Q: The target is a bacterial YdhG-like domain-containing protein: MSAPKFHSVEDYLATLEPVKASTVKSIIDFTLAEFPGLEAKIAWNVPTIHRKGQYVAGLAAYKRHLTFSPWSIWVMEDFKDRLQGFVVFKNCFQIPVDWELDKDLVRDLVRARLAELE

The starting nanobody is: QVQLVESGGGMVQPGGSLRLSCAASGFLFGYARMHWVRRAPGKGPEWVSTIRYNGTPLYYADSVKGRFTISRDNAKNTLYLQMNSLKPEDTALYYCAKANNPDMNGDNGKPYWGQGTQVTVSS

Predicted starting complex, target first:
Amino acid sequence: MSAPKFHSVEDYLATLEPVKASTVKSIIDFTLAEFPGLEAKIAWNVPTIHRKGQYVAGLAAYKRHLTFSPWSIWVMEDFKDRLQGFVVFKNCFQIPVDWELDKDLVRDLVRARLAELE
Amino acid sequence: QVQLVESGGGMVQPGGSLRLSCAASGFLFGYARMHWVRRAPGKGPEWVSTIRYNGTPLYYADSVKGRFTISRDNAKNTLYLQMNSLKPEDTALYYCAKANNPDMNGDNGKPYWGQGTQVTVSS
């Protein structure tokens, strides 16, 4: 069974259980408010935050978790001490579906990715 | 506009020491990997050292291990290279660099280099 194609972040969120949608939306809303000039769109069929087409972060929802990607292997490596306690992969880490937003972590991850793109 | 300005170079005898500085502006220095790169006469660039955003050194070239120490002061937006036990082979133009991360999709930030500071080790 193939996943539906999403045309907007709103359409993507509408398919999620309420707790997942709330958590993903809170991360997106915080990031866009904190960093003027970033926008959210669908890329790779998931919410993707970008600056004029340069990808900054990606979010996805799965059955038992969400993922956050700062779109950078270097950022993942450099933040490994900050990411202790998470399930970490090369380019992303898992967060609970009801994650209490860690604003400092998200802000610092996005800043690190933006520093690469300046 | 990203700017990197190196200083602290000069002429020194073998066995001497120098401390290079790089003043950074126009980007989030405290969140970026930073590098020292050198170019000896007639040679291509050699990556000397890399430091993570938080001040943890990541890489040293074999030729400088144990003699050079990379560091940073994020409050002052400054990168440093302490060079001890200098050898004639260390003679080069030394650059502070903000290099691209080529991973994920290849849509990375542009690399920036300073003007360089000359280090000359000779008797």

Where do they meet?

A: Mostly on target helices, around Trp74, Glu77 and Asp78 and from Asp108 toward the terminal Glu118. Numbering runs sequentially along each chain, not by an antibody scheme. All structures and binding effects here are computed, not measured.

Q: With that nanobody as the template, what does Leu28→Thr + Asn100→Thr + Gly109→Val do?

A: It is predicted to strengthen binding greatly and becomes the template. Thr28 in CDR1 trades packing against target Arg111 for hydrogen bonds to target Glu118, whose backbone also bonds to Thr100 in CDR3. Val109 gives up a backbone bond to target Glu116 and rests against target Trp74. Anchoring the target's end may help, but the pose also shifts and no mutation is isolated.

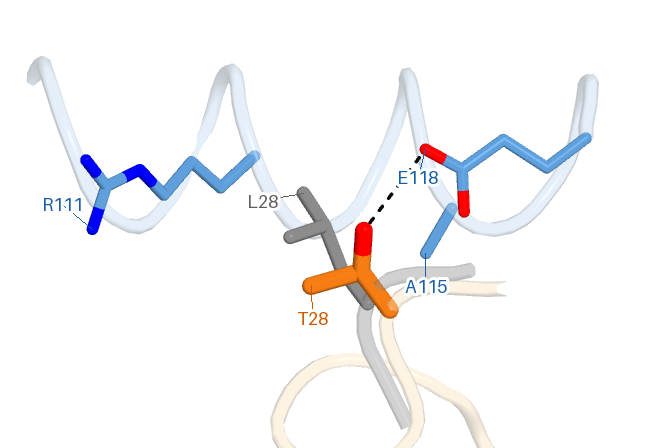
Leu28→Thr, old side chain gray and new orange, with target Arg111, Ala115 and Glu118 in blue. Only one of the repeated predictions is pictured each time, with dashes for its possible hydrogen bonds; only those that persist from model to model count as bonds in the text.

Q: What about Ala32→Ile + Asn105→Lys?

A: The calculation strongly disfavors it. Ile32 meets target Ala115, while Lys105 finds no steady partner. CDR2 loses contacts with target Glu77 and Arg82, perhaps because the bulkier isoleucine nudges the binder aside.

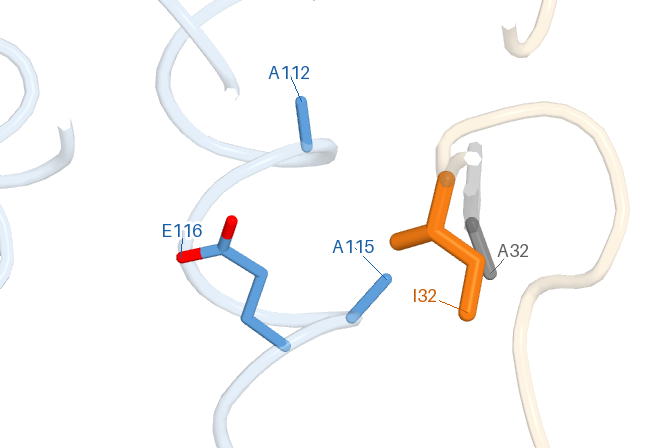
Ala32→Ile beside target Ala112, Ala115 and Glu116.

Q: And Phe27→Tyr + Tyr53→Lys + Asn105→Gln?

A: This mutant is expected to be a much weaker binder, with no reliable pose. Of the replaced residues, only Tyr53 makes substantial contact, lying against target Asp78 and Phe79 and hydrogen-bonding to target Arg82. Lysine might repel that arginine.

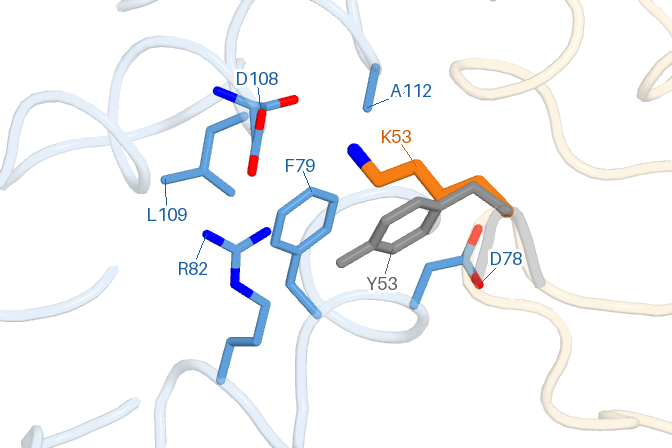
Tyr53→Lys overlaid on the template's pose, near target Asp78, Phe79 and Arg82.

Q: How does Tyr31→Glu + Thr100→Arg fare?

A: It is predicted to weaken binding sharply and cannot be placed confidently. The template's Tyr31 hydrogen-bonds to target Asp108 and covers target Arg111 and Ala112. Glutamate would put acid beside acid, and arginine may not fit where Thr100 bonds.

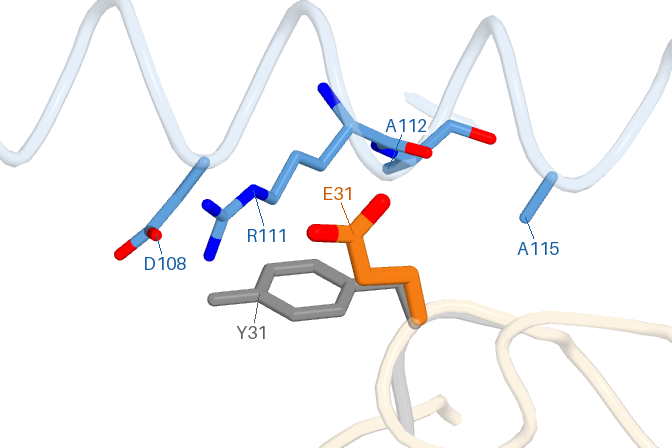
Tyr31→Glu overlaid on the template's pose, near target Asp108 and Arg111.

Q: What happens with Tyr31→Pro + Arg33→Phe + Arg52→Ser?

A: It is heavily disfavored by the calculation, and its pose is uncertain. Besides Tyr31's ring, it removes the arginines facing target Glu77 and Asp78, including Arg33's salt bridges. That acidic patch probably needs a positive partner.

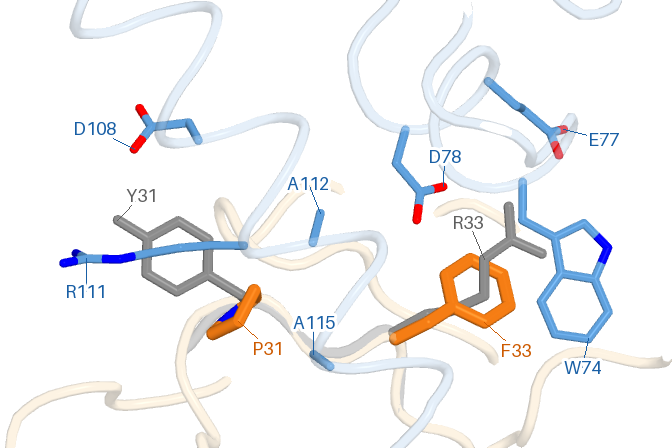
Tyr31→Pro + Arg33→Phe overlaid on the template's pose, near target Trp74, Glu77, Asp78 and Asp108.

Q: And Tyr31→Asn + Pro102→Asp?

A: A far weaker binder is expected, without a dependable structure. Asparagine probably cannot replace the tyrosine's broad packing, and aspartate may be unwelcome where Pro102 touches target Trp74 and the acidic Glu116.

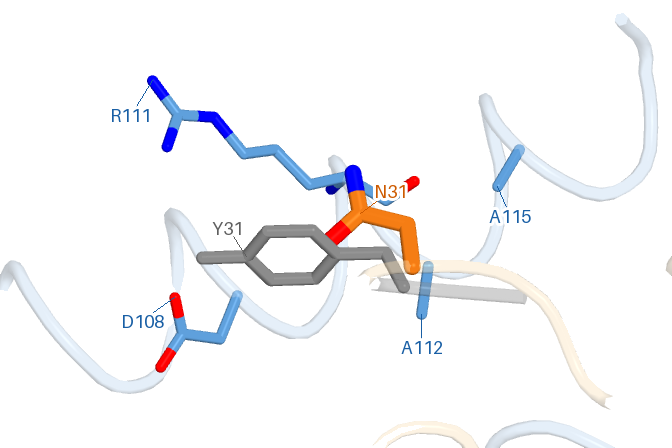
Tyr31→Asn overlaid on the template's pose, near target Asp108 and Ala112.

Q: What of Tyr31→Phe + Thr100→Leu?

A: It is predicted to weaken binding. Phe31 keeps the ring's packing but lacks the hydroxyl that bonds to target Asp108. Leu100 loses the bond to the backbone of target Glu118. New packing elsewhere apparently does not repay these polar losses.

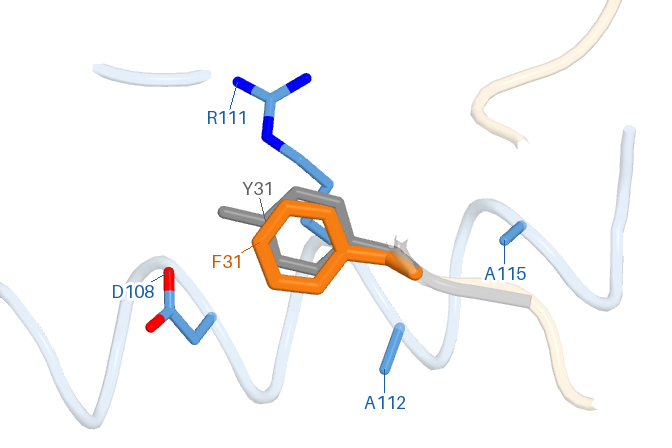
Tyr31→Phe beside target Asp108, Arg111 and Ala112.

Q: How about Arg52→His + Met104→Ser?

A: The calculation strongly disfavors it and gives no trustworthy pose. In the template, Arg52 reaches the backbone of target Glu77, and Met104 nestles against target Trp71 and Asn91. Both replacements may be too short.

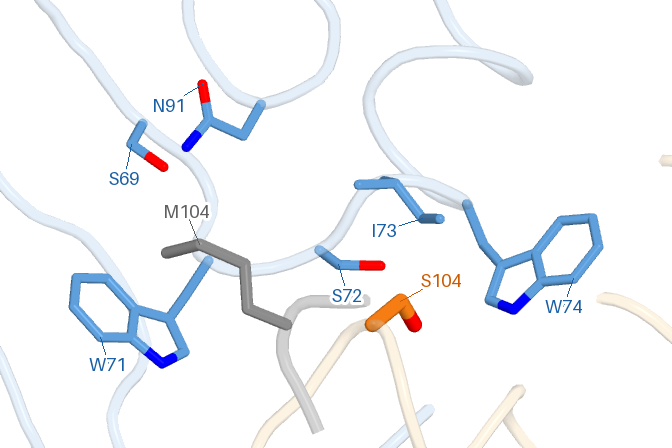
Met104→Ser near target Trp71, Ile73 and Asn91.

Q: And Lys98→Leu + Met104→Phe?

A: Binding is predicted to weaken greatly, with the placement unresolved. Leucine cannot reproduce Lys98's hydrogen bonds to the target backbone at Ala115 and Glu118, and a rigid ring may fit less well than flexible methionine.

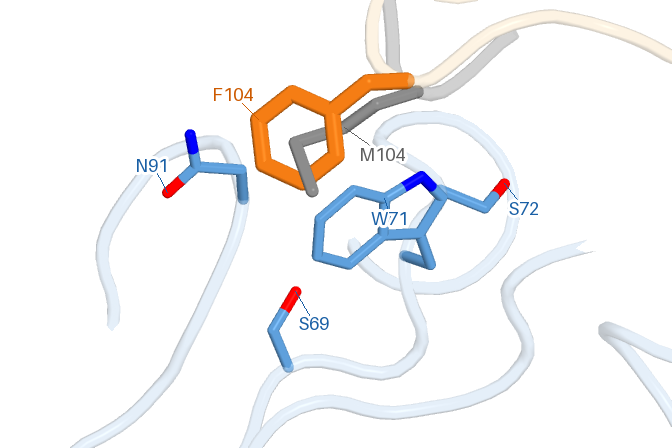
Met104→Phe near target Trp71, Ser72 and Asn91.

Q: What does Phe27→Leu + Pro102→Glu do?

A: It is favored by the calculation, and both mutations enter the template. Position 27 still only grazes target Glu118. Glu102 loses proline's packing but keeps the backbone bond to target Arg113. The benefit may come from its neighbors: Thr100 now contacts target Leu117, while Asn101 gains packing with target Trp74 and a backbone bond to target Arg113.

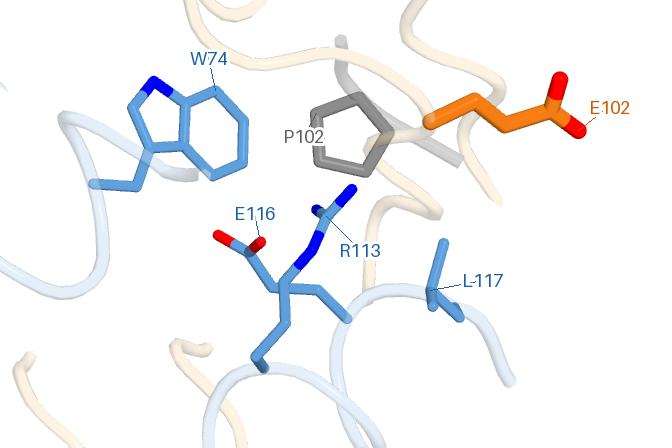
Pro102→Glu with target Trp74, Arg113, Glu116 and Leu117.

Q: What about Thr28→Leu + Tyr31→Phe?

A: This is expected to be a much weaker binder. Both new side chains touch the target, but the hydroxyl bonds to its Glu118 and Asp108 disappear, as do CDR2 contacts with its Glu77 and Arg82. Packing alone seems insufficient here.

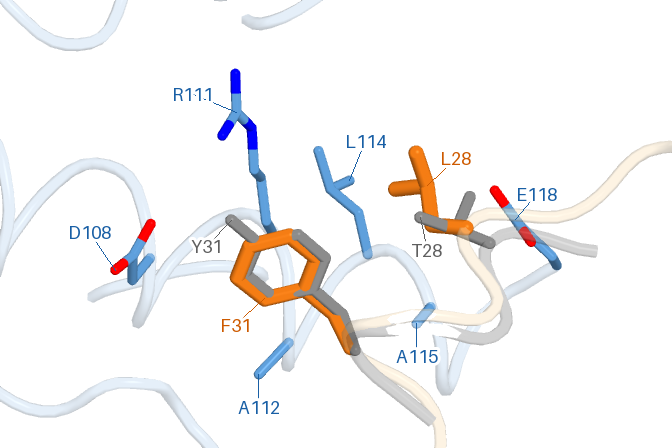
Thr28→Leu + Tyr31→Phe with target Asp108, Arg111 and Glu118.

Q: And Thr100→Asn + Glu102→Pro?

A: It is strongly disfavored by the calculation. Position 100 loses its hold on target Leu117 and Glu118 and merely brushes target Trp74. Pro102 makes no steady contact, so the bond to target Arg113 goes too. The pair may reshape CDR3.

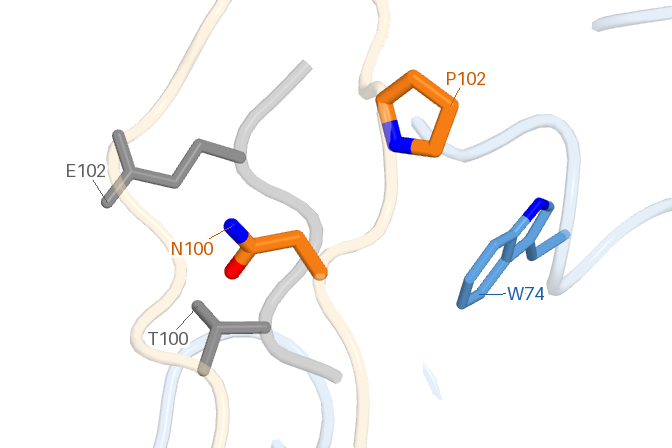
Thr100→Asn + Glu102→Pro near target Trp74, with the template overlaid on the mutant's pose.

Q: How does Thr100→Asn + Pro111→Tyr fare?

A: It is predicted to strengthen binding and becomes the template. Asn100 bonds to the target backbone at both Leu117 and Glu118, and Arg52 gains a bond to the backbone of target Asp78. Tyr111 only skims target Trp74. Asparagine's value therefore seems to depend on the surrounding loop, here carrying Glu102 and Tyr111 instead of prolines.

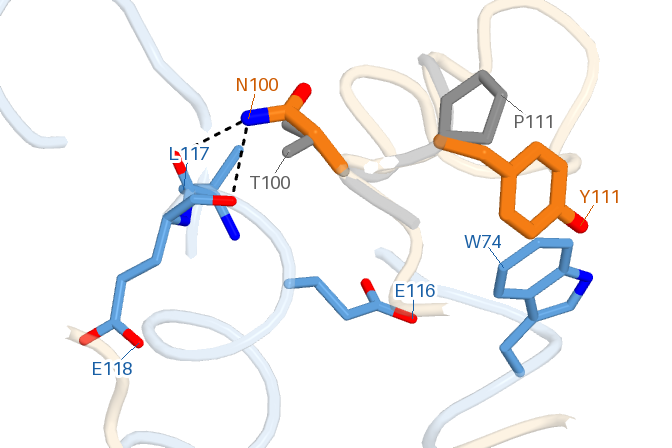
Thr100→Asn + Pro111→Tyr with target Trp74, Leu117 and Glu118.

Q: What of Arg52→Lys + Val109→Tyr?

A: A weaker binder is expected. Tyr109 contacts target Trp74, as valine does. Lys52 keeps the charge but loses the bonds to the target backbone at Glu77 and Asp78, and binder Leu58 leaves that glutamate. Arginine's forked hydrogen-bonding group may matter beyond its charge.

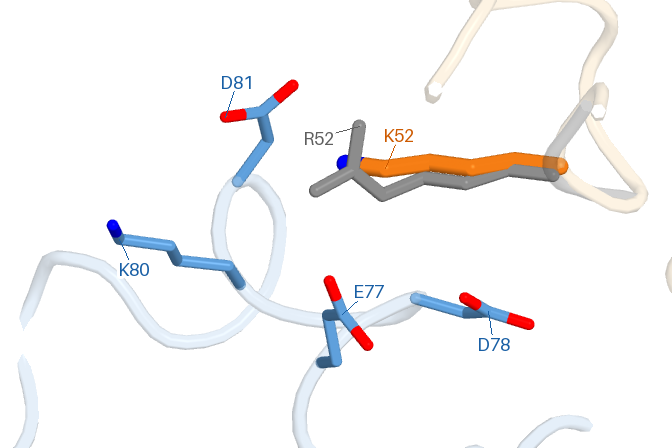
Arg52→Lys beside target Glu77, Asp78 and Lys80.

Q: And Glu102→Lys + Tyr112→Lys?

A: Predicted binding is essentially unchanged, so the template stays. Position 102 bonds to target Arg113 through its own backbone, which may explain why charge reversal is tolerated. Position 112 loses only a glancing contact with target Glu118.

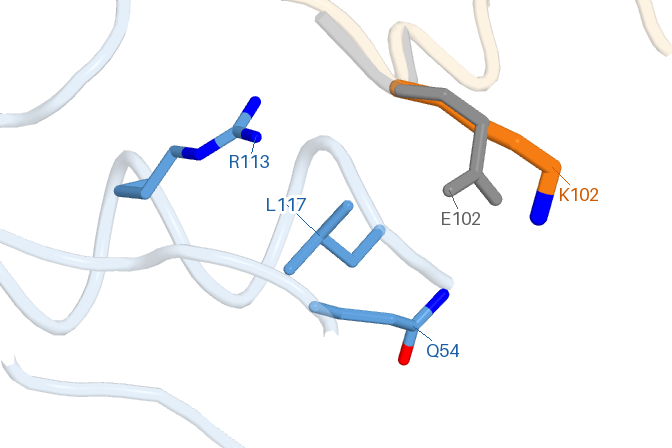
Glu102→Lys with target Gln54, Arg113 and Leu117.

Q: What happens with Lys98→His + Asp103→Glu?

A: The calculation heavily disfavors it, leaving the pose in doubt. Asp103 has little contact in the template, so the likelier cause is histidine lacking Lys98's reach to the target backbone, though neither mutation is isolated.

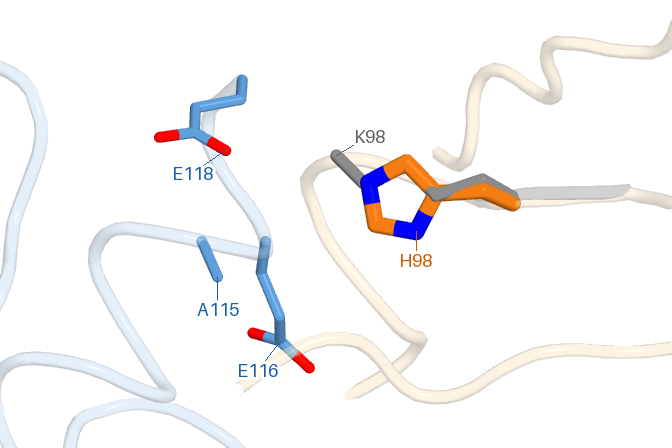
Lys98→His overlaid on the template's pose, near target Ala115, Glu116 and Glu118.

Q: And Tyr31→Glu + Leu58→Tyr + Val109→Tyr?

A: It is predicted to weaken binding greatly, and no reliable pose emerges. Glu31 would again face target Asp108, while the tyrosines could crowd the places where Leu58 meets target Glu77 and Val109 meets target Trp74.

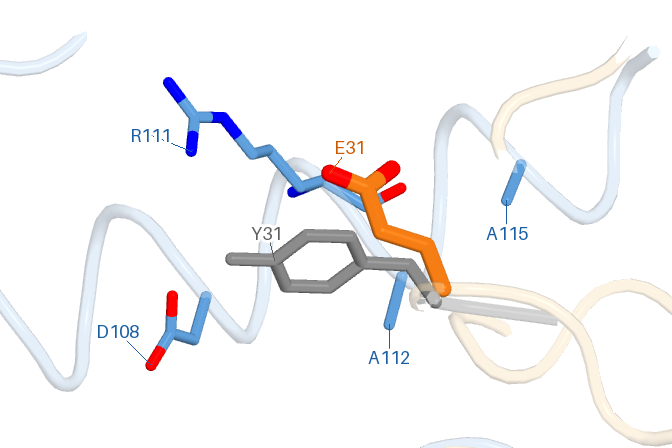
Tyr31→Glu overlaid on the template's pose, near target Asp108, Arg111 and Ala112.

Q: Which design ranks highest overall?

A: The one carrying Phe27→Leu + Leu28→Thr + Pro102→Glu + Gly109→Val + Pro111→Tyr, with position 100 back at asparagine. Its interface is confidently modelled, and it is expected to be a far stronger binder than the start.

Its sequence is: QVQLVESGGGMVQPGGSLRLSCAASGLTFGYARMHWVRRAPGKGPEWVSTIRYNGTPLYYADSVKGRFTISRDNAKNTLYLQMNSLKPEDTALYYCAKANNEDMNGDNVKYYWGQGTQVTVSS

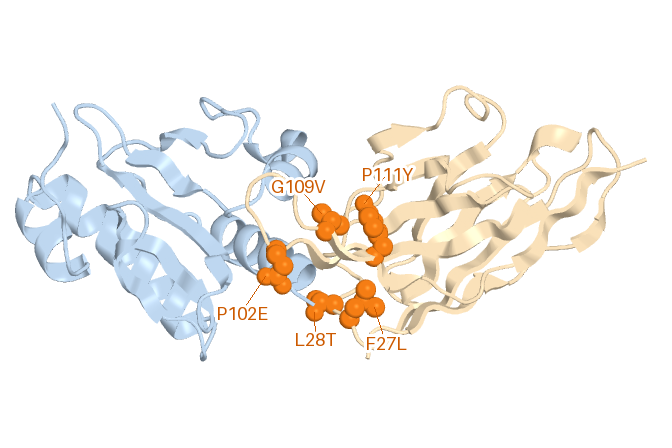
The final complex, target pale blue and binder pale orange, with side chains that differ from the start as orange spheres.

Q: What does this target want from a binder?

A: The predictions favor hydrogen bonds to the target's end, from binder Thr28, Lys98 and a small polar residue at 100, either threonine or asparagine depending on the loop. They favor Tyr31, with both ring and hydroxyl, at target Asp108, and Arg33 and Arg52 facing target Glu77 and Asp78, flanked by binder Tyr53 and Leu58. In CDR3, Asn101 and Val109 cover target Trp74, and Met104 lies against target Trp71, while position 102 accepts either charge.

They disfavor swapping hydrogen-bonding side chains for purely hydrophobic ones, shortening the long anchors, and placing like charges together. Because the mutations come in groups, each single-position preference remains an inference.